Mutation trials on a minibinder against TsaB

The target was tRNA (adenosine(37)-N6)-threonylcarbamoyltransferase complex dimerization subunit type 1, TsaB, from Zetaproteobacteria.

Target sequence: MLSKPILALDTSAGASVCLIQADGNVRSASMQTPRAHSRELLPLLDGLIQEAELTWQDLQAFAVGTGPGSFTGLRVACATIAGINASLKKPVYSLSSLAITARQAGDINQPFWAIEDARSGLVYAAQFEAGVCVSPPQCLTWQDFLALKPQIYITLSDIPVDLQSAKQLPIVCSRELALITSVQDLEGCEHQAMWVEPVYLQPSQAEKNLA

Starting binder sequence: NDKERLLRQAKRIIKIIKKLLKPDPDDDDDDEEDVEDIQEFLKELFKYFAKFMGVTLTDEEIEELLD

Predicted starting complex, target first:
Amino acid sequence: MLSKPILALDTSAGASVCLIQADGNVRSASMQTPRAHSRELLPLLDGLIQEAELTWQDLQAFAVGTGPGSFTGLRVACATIAGINASLKKPVYSLSSLAITARQAGDINQPFWAIEDARSGLVYAAQFEAGVCVSPPQCLTWQDFLALKPQIYITLSDIPVDLQSAKQLPIVCSRELALITSVQDLEGCEHQAMWVEPVYLQPSQAEKNLA
Amino acid sequence: NDKERLLRQAKRIIKIIKKLLKPDPDDDDDDEEDVEDIQEFLKELFKYFAKFMGVTLTDEEIEELLD
């Protein structure tokens, strides 16, 4: 059982934060202002802690989404936790941002893709089946992703291509609820003592051959 | 003396934060933060760090530390 309270956040697409207390109470918040991450993230986190009548020293662990996703958002989040945790020295767990997106689909018994537009003709993609990642996150061209003939997918963003016969899953829960669930899945996972870094995915070899 | 020790620890932490904020070489130009936003981020973050260390730093002291 992970020691609580736990402060968790993912900034790969906007900012979603939650505070999970030892008594099971959860507080959450979000923001969607991408260029305000550097100024608004700390007040957002501090607000949750103050509402819970806690101090930062009361926290027992951090859980941080490391992407893939918005580079600026991910860098700010990882740096924020690294700075705060320099004196607190609490465990820091990494979370897959695509796994959080996948959890927003709810209970799905068929394989499906969690995807996110990576700009510049690229897509971040990972495949999930019965709550388990079965194809690890990768960066593909949209052409290469379409060649995989995806049948079912979920995404948080507008995508720049027509996936034609693929079915888009509805988002059935908030990203904050999916974040809470992702923290519960950290039991037994390895952690870092100080900070985590964003995951930067490289384009696939097929994409390089097309250039 | 205690403040001097704090400032040395802070310089180490700033180096780590700057590494974490460094863009990936493949980063999109639209995602890049400007230099002024990074300095304001570090100032705010450092106020929290000083608070945890039990030290009050002025904005000027924080700016000197970031140089």

Every structure and outcome here was computed, and none rests on a binding measurement.

Trial 1. The binder mutations Leu20→Gly and Glu32→Gly lowered predicted affinity. Leu20, in the binder's first helix, had rested against target Ala79, Trp195 and Glu197, whereas Glu32, in the loop after it, only grazed target Arg35 and Thr72. The variant could not be placed reliably on the target. Glycine removes the side chain and tends to destabilize a helix, so losing Leu20 was the likelier cause. The starting design remained the baseline.

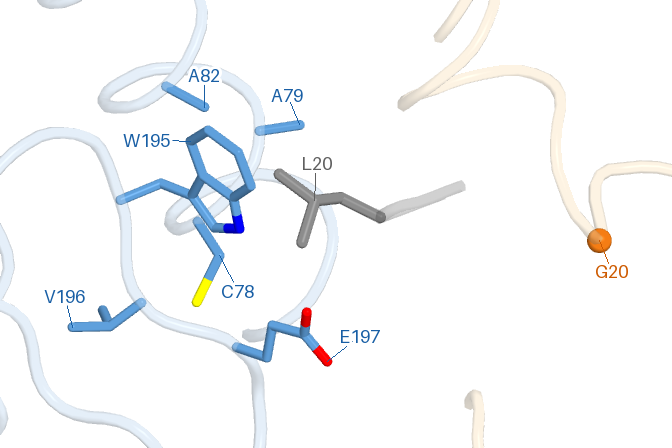
Leu20→Gly, overlaid on the earlier design's pose near target Ala79, Trp195 and Glu197, with the old side chain in gray, the new in orange and target residues in blue. Each close-up shows one of several predicted models, with close polar atoms joined by dashes; the text counts only contacts that most of the models share.

Trial 2. With Leu21→Arg and Asp37→Ser, predicted affinity fell sharply. Leu21, in the first helix, had packed against target Arg75 and Ala79, while Asp37, in the second, made only marginal contact with target Ser38. No dependable bound structure emerged. An arginine at position 21 would replace a nonpolar contact with a positive charge beside the target's own arginine, which may have been the problem. The baseline stood.

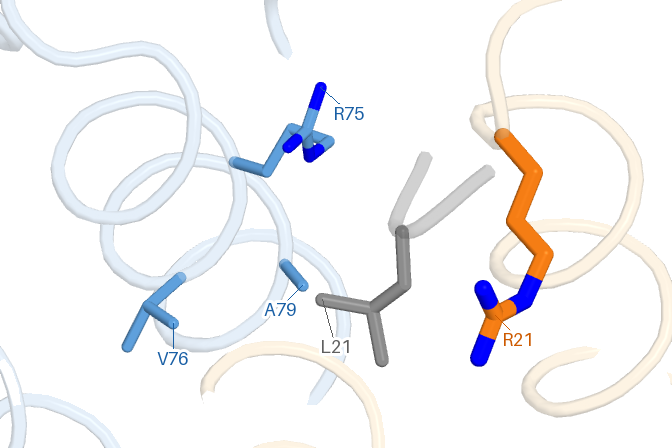
Leu21→Arg, overlaid on the earlier design's pose near target Arg75, Val76 and Ala79.

Trial 3. Pro23→Lys and Glu44→Met raised predicted affinity. Pro23, at the end of the first helix, had only brushed target Arg75, and lysine lay against it. In the second helix, Glu44 had scarcely reached target Leu42, whereas methionine settled onto target Arg39, Leu42 and Pro43. A flexible, nonpolar side chain plausibly suited that patch better than a carboxylate, although either mutation could have contributed. The variant became the baseline.

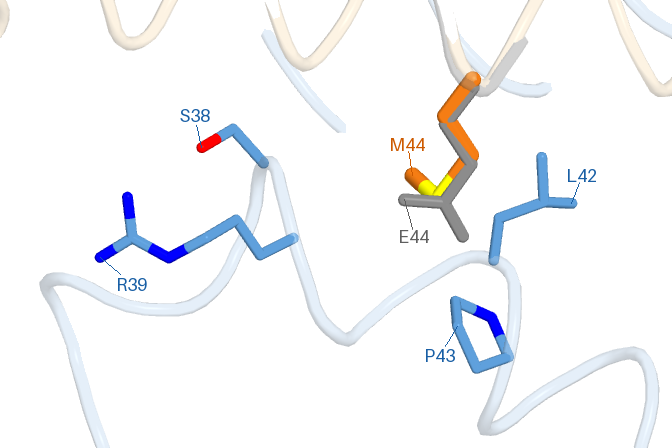
Glu44→Met beside target Arg39, Leu42 and Pro43.

Trial 4. Lys22→Glu, Lys23→Gln and Asp31→Glu left predicted affinity about level. Lys22 had been only loosely near target Arg75, and Glu22 formed a backbone hydrogen bond to it, but Gln23 gave up the lysine's packing on that residue. In the loop, the longer Glu31 hydrogen-bonded to target Ser70, which Asp31 had just grazed. Binder Glu33 also gained a hydrogen bond to target Ser38. These polar gains may have been offset by the lost packing or the cost of shedding water. None of the mutations was kept.

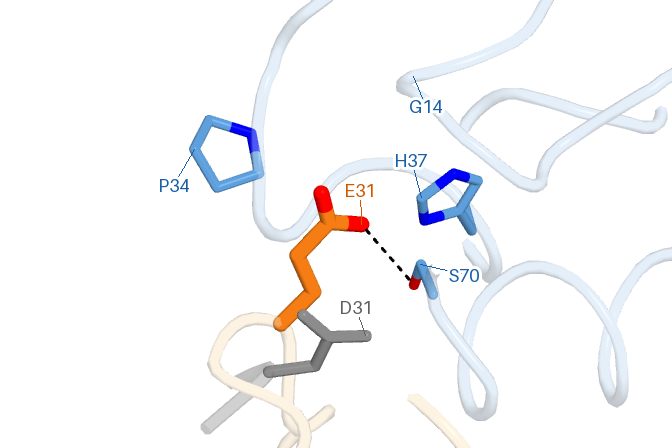
Asp31→Glu near target Pro34, His37 and Ser70, with the old binder overlaid on the new pose.

Trial 5. After Lys19→Arg and Asp37→Ser, predicted affinity hardly moved. In the first helix, Arg19 made a salt bridge to target Glu197, which the lysine had only approached, while Ser37 lost the aspartate's salt bridge to target Arg39. One ion pair thus replaced another, and the packing of binder Met44 and Phe52 shifted. The baseline was unchanged. Since Ser37 was tolerated here, Arg21 looked more likely to have caused the drop in trial 2.

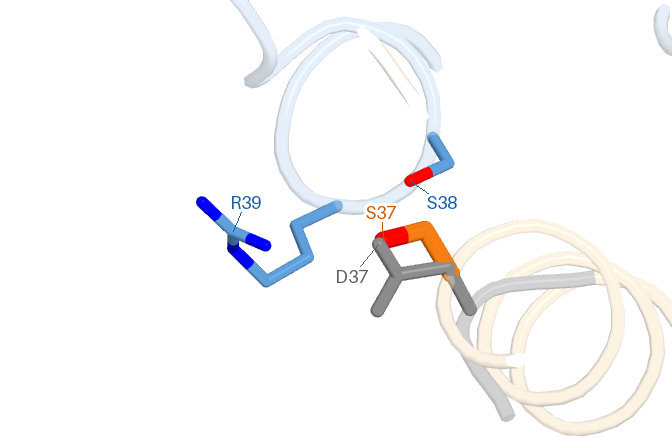
Asp37→Ser beside target Ser38 and Arg39.

Trial 6. Predicted affinity rose with Phe41→Leu and Tyr48→Met, both in the second helix. Phe41 had covered target Ser38, Val76, Ala79 and Thr80, and leucine retained only Ser38. Met48 gave up the tyrosine's hydrogen bond to target Asp46, kept target Leu42 and Ile84, and reached target Trp56. In the loop, binder Asp29, Asp31 and Glu33 gained hydrogen bonds to target Ser70, Thr72 and Ser38, respectively. Slimmer side chains may have let the binder seat differently, though the local contacts alone did not explain the gain. Both mutations were carried forward.

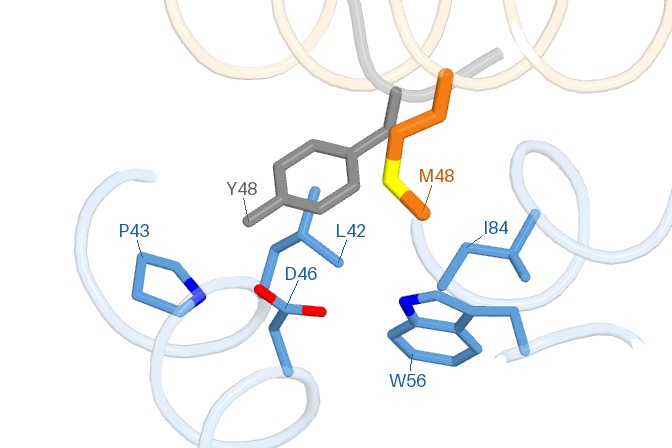
Tyr48→Met among target Leu42, Asp46, Trp56 and Ile84.

Trial 7. The combination of Lys23→Glu, Asp28→Gly and Glu33→Leu increased predicted affinity. Glu23 turned a contact between like charges into a salt bridge with target Arg75. In the loop, Gly28 lost the aspartate's hydrogen bonds to target Arg119 and Ser120. Leu33 lost the glutamate's bond to target Ser38 but stayed on target Thr72 and Val76, a reasonable setting for a nonpolar group. The loop's contacts also rearranged: binder Pro25 met target Phe71, and the backbones of binder Lys22 and Pro25 bonded to target Arg75, which binder Asp27 released. Better engagement of that arginine may have outweighed the losses. This became the new baseline.

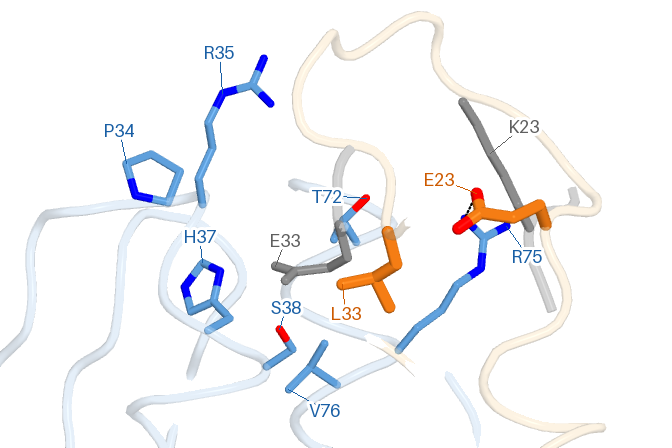
Glu33→Leu and Lys23→Glu with target Ser38, Thr72, Arg75 and Val76.

Trial 8. Leu21→Ile and Asp24→Leu brought a large fall in predicted affinity. Isoleucine kept the leucine's contact with target Ala79 but lost target Arg75. Leu24, at the start of the loop, found target Tyr200, where the aspartate had only skimmed Arg75. Meanwhile, binder Lys22 and Glu23 lost their hydrogen bond and salt bridge to that arginine. Branching close to the backbone at position 21, or nonpolar bulk at 24, may have disturbed the arrangement around it. Both mutations were discarded.

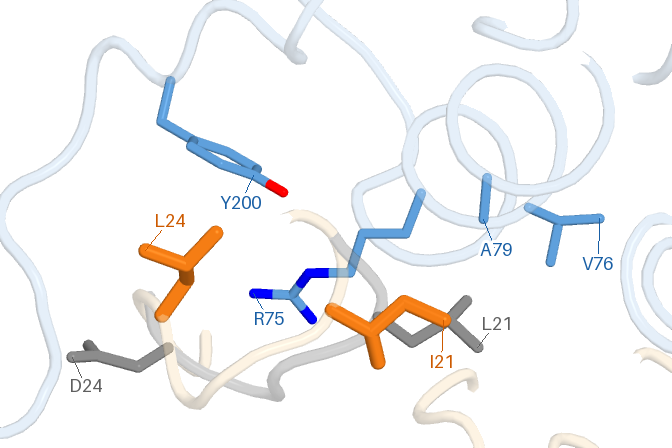
Asp24→Leu and Leu21→Ile with target Arg75, Ala79 and Tyr200.

Trial 9. Predicted affinity fell on introducing Lys19→Asn and Asp29→Trp. Asn19 lost the lysine's faint contact with target Glu197. In the loop, Trp29 exchanged a salt bridge with target Arg119 for packing on target Gly69 and Ser70, and binder Pro25 came away from target Phe71, Arg75 and Tyr200. The large ring may have displaced the loop at a site better suited to a small acid. The baseline was retained.

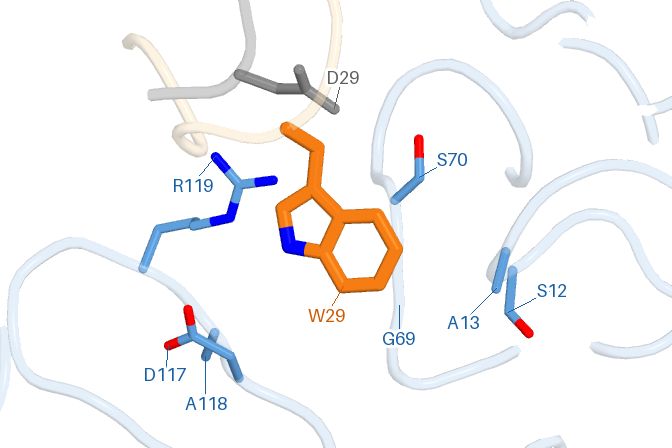
Asp29→Trp near target Gly69, Ser70 and Arg119.

Trial 10. Ile17→Val, Asp26→Ile, Asp31→Ala and Leu45→Arg together reduced predicted affinity steeply. Ile17 in the first helix and Leu45 in the second had both packed on target Gly83, with Leu45 also on target Thr80. In the loop, Asp31 had rested on target Arg35, and Asp26 lay lightly against target Phe71 and Arg75. The variant had no trustworthy binding position. Forcing a long, charged arginine against the target helix was a plausible cause, but it could not be separated from the other mutations. Nothing was carried forward.

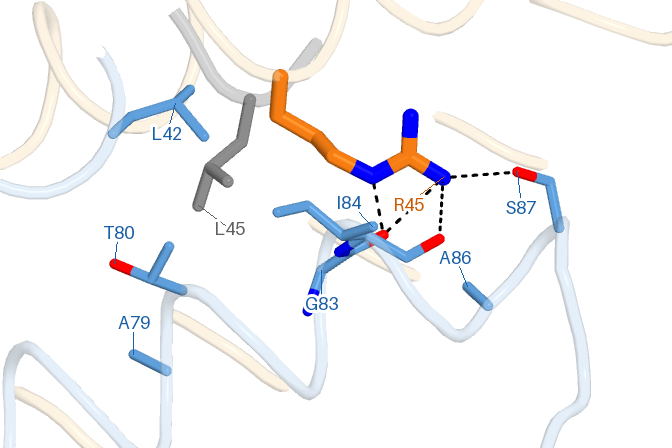
Leu45→Arg near target Thr80, Gly83 and Ile84.

Trial 11. Leu45→Ile and Phe52→Asn, both in the second helix, lifted predicted affinity. Ile45 preserved the leucine's contacts with target Thr80 and Gly83. Phe52 had packed on target Trp56, Ser87 and Leu88, while asparagine kept Leu88 and made a backbone hydrogen bond to target Gln57. Binder Leu41 gained packing on target Ser38 and Val76, although binder Leu20 left target Trp195 and Met48 left target Leu42. A small adjustment in how the helix sat may have been responsible. The pair entered the baseline.

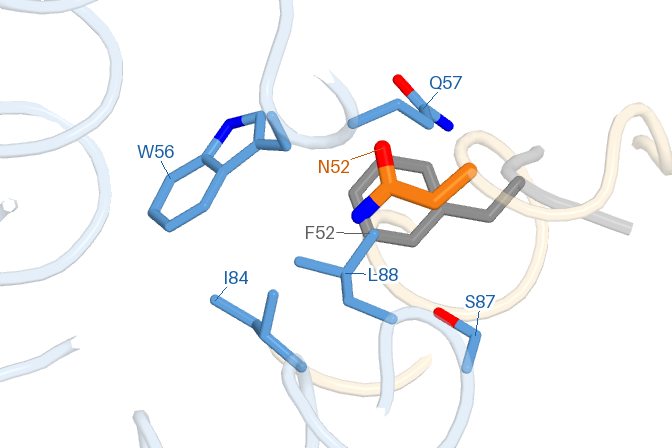
Phe52→Asn beside target Trp56, Gln57, Ser87 and Leu88.

Trial 12. With Met44→Asp and Phe49→His in the second helix, predicted affinity declined. Asp44 formed a salt bridge with target Arg39 in place of the methionine's packing on Arg39 and Pro43. His49 hydrogen-bonded to target Ser87 and the backbone of target Gly83, but lost the phenylalanine's contact with target Ala86. Binder Leu41 also left target Ser38. The new polar bonds apparently did not repay the lost nonpolar cover, consistent with methionine replacing an acid in trial 3. The baseline held.

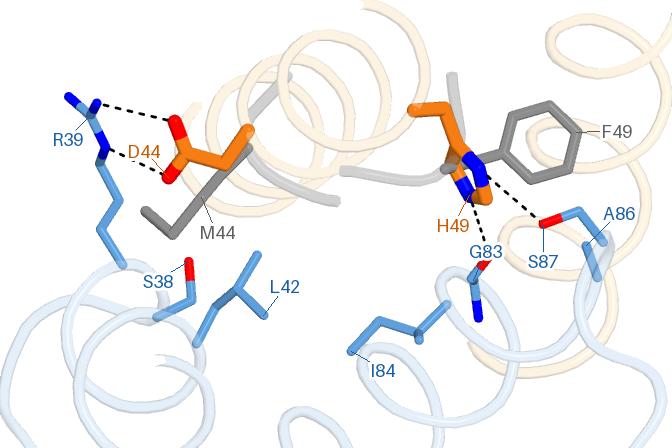
Phe49→His and Met44→Asp with target Arg39, Gly83, Ala86 and Ser87.

Trial 13. Pro25→Met, Asp27→Asn, Glu32→Tyr and Ile45→Val lowered predicted affinity. Pro25 had packed on target Phe71, Tyr200 and Ser204 and bonded through its backbone to target Arg75, but methionine merely grazed target Ala206. Asn27 lost the aspartate's packing and hydrogen bond at target Phe71. Tyr32 added a backbone hydrogen bond to target Thr72, and Val45 touched the same residues as isoleucine. The main losses lay in the loop, suggesting that the rigid proline and nearby acid had helped hold it in place. The variant was set aside.

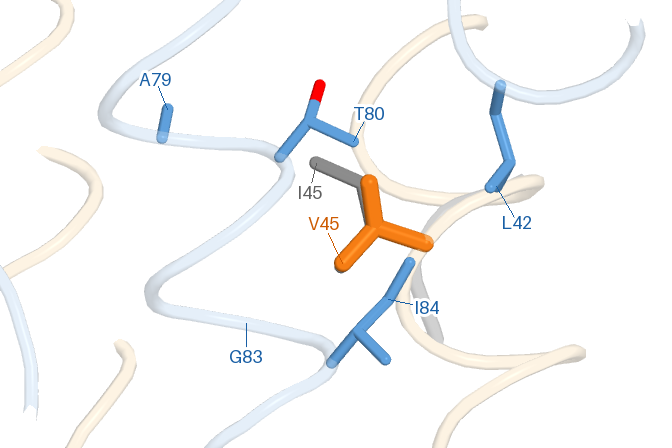
Ile45→Val near target Ala79, Thr80 and Gly83.

Trial 14. Predicted affinity rose after Leu20→Phe, Asp24→Gly, Glu32→Ala and Met53→Glu. Phe20 kept the leucine's contacts with target Cys78, Ala79 and Glu197 and extended to target Pro198. Gly24 traded contact with target Ser204 for a backbone hydrogen bond to target Arg75, perhaps helped by glycine's flexibility. Ala32 remained peripheral, like the glutamate. In the second helix, Glu53 kept the methionine's packing on target Ser87 and added hydrogen bonds to it and to target Gln57. Binder Ile13 also gained target Ala82 and Trp195. No single mutation could be credited, and all were adopted.

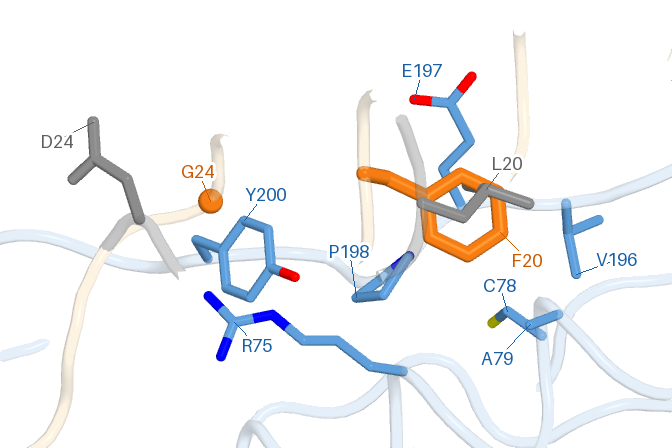
Leu20→Phe and Asp24→Gly with target Arg75, Cys78, Ala79, Glu197 and Pro198.

Trial 15. Ile16→Val, Phe46→Tyr and Glu53→His caused predicted affinity to fall markedly. Val16 still touched target Trp195, but Tyr46 lost the phenylalanine's contact with target Gly83. His53 stayed against target Ser87 without the glutamate's hydrogen bonds to it and to target Gln57. In the first helix, binder Ile13 and Ile17 left target Ala82, and Ile13 also left target Trp195. These modest substitutions may together have unsettled both helices. The baseline stayed as it was.

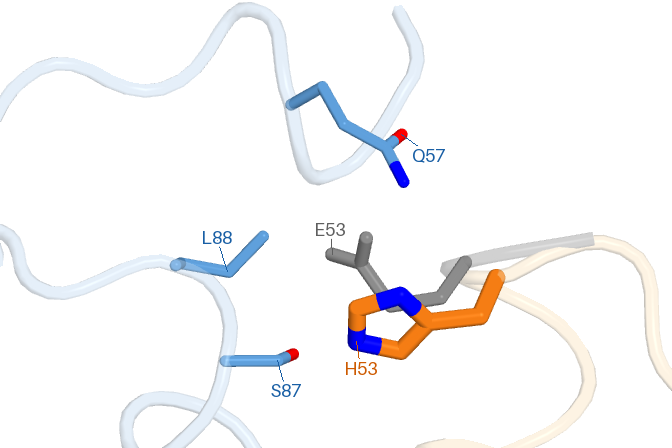
Glu53→His beside target Gln57, Ser87 and Leu88.

The best design overall was that of trial 14, which also carried the gains of trials 3, 6, 7 and 11. Its interface was modelled with confidence, and its predicted affinity was far above that of the starting design.

Final binder sequence: NDKERLLRQAKRIIKIIKKFLKEGPDDGDDDALDVEDIQELLKMIFKMFAKNEGVTLTDEEIEELLD

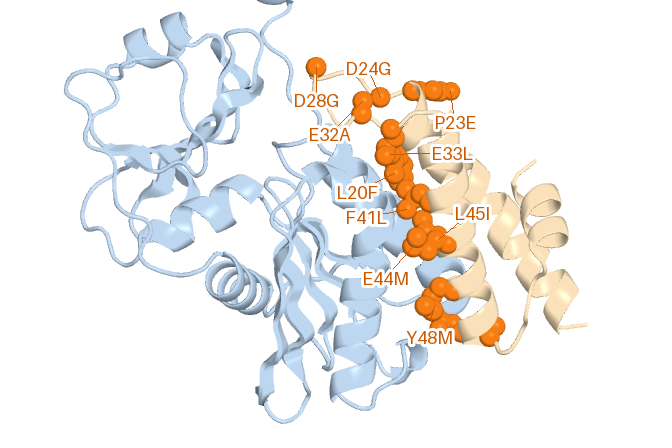
The final complex, with the target in pale blue, the binder in pale orange and the side chains that differ from the start as orange spheres.

The predictions favored nonpolar cover along the target helix from Arg75 to Ser87 and its neighbors. From the binder's first helix, Ile13, Ile16 and Ile17 together covered target Ala79, Ala82, Ala86 and Trp195, with a large hydrophobic residue at 20 and leucine at 21. The second helix supplied medium aliphatic side chains at 41 and 45, methionines at 44 and 48 around target Leu42, and phenylalanines at 46 and 49. Polar residues suited its far end, with Asn52 by target Trp56 and Glu53 bonding to target Gln57 and Ser87.

Between the helices, the favored designs had Glu23, Gly24 and Pro25 near target Arg75, aspartates at 27, 29 and 31 for hydrogen bonds to target Phe71, Ser70 and Thr72, and Leu33 on target Val76. Because mutations were always combined, the changes to avoid remained inferences: glycine at 20, arginine at 21 or 45, bulk at 24 or 29, loss of Pro25 or Glu53, and polar replacements at 44, 46 or 49. New hydrogen bonds and salt bridges did not reliably raise predicted affinity when they came at the expense of packing.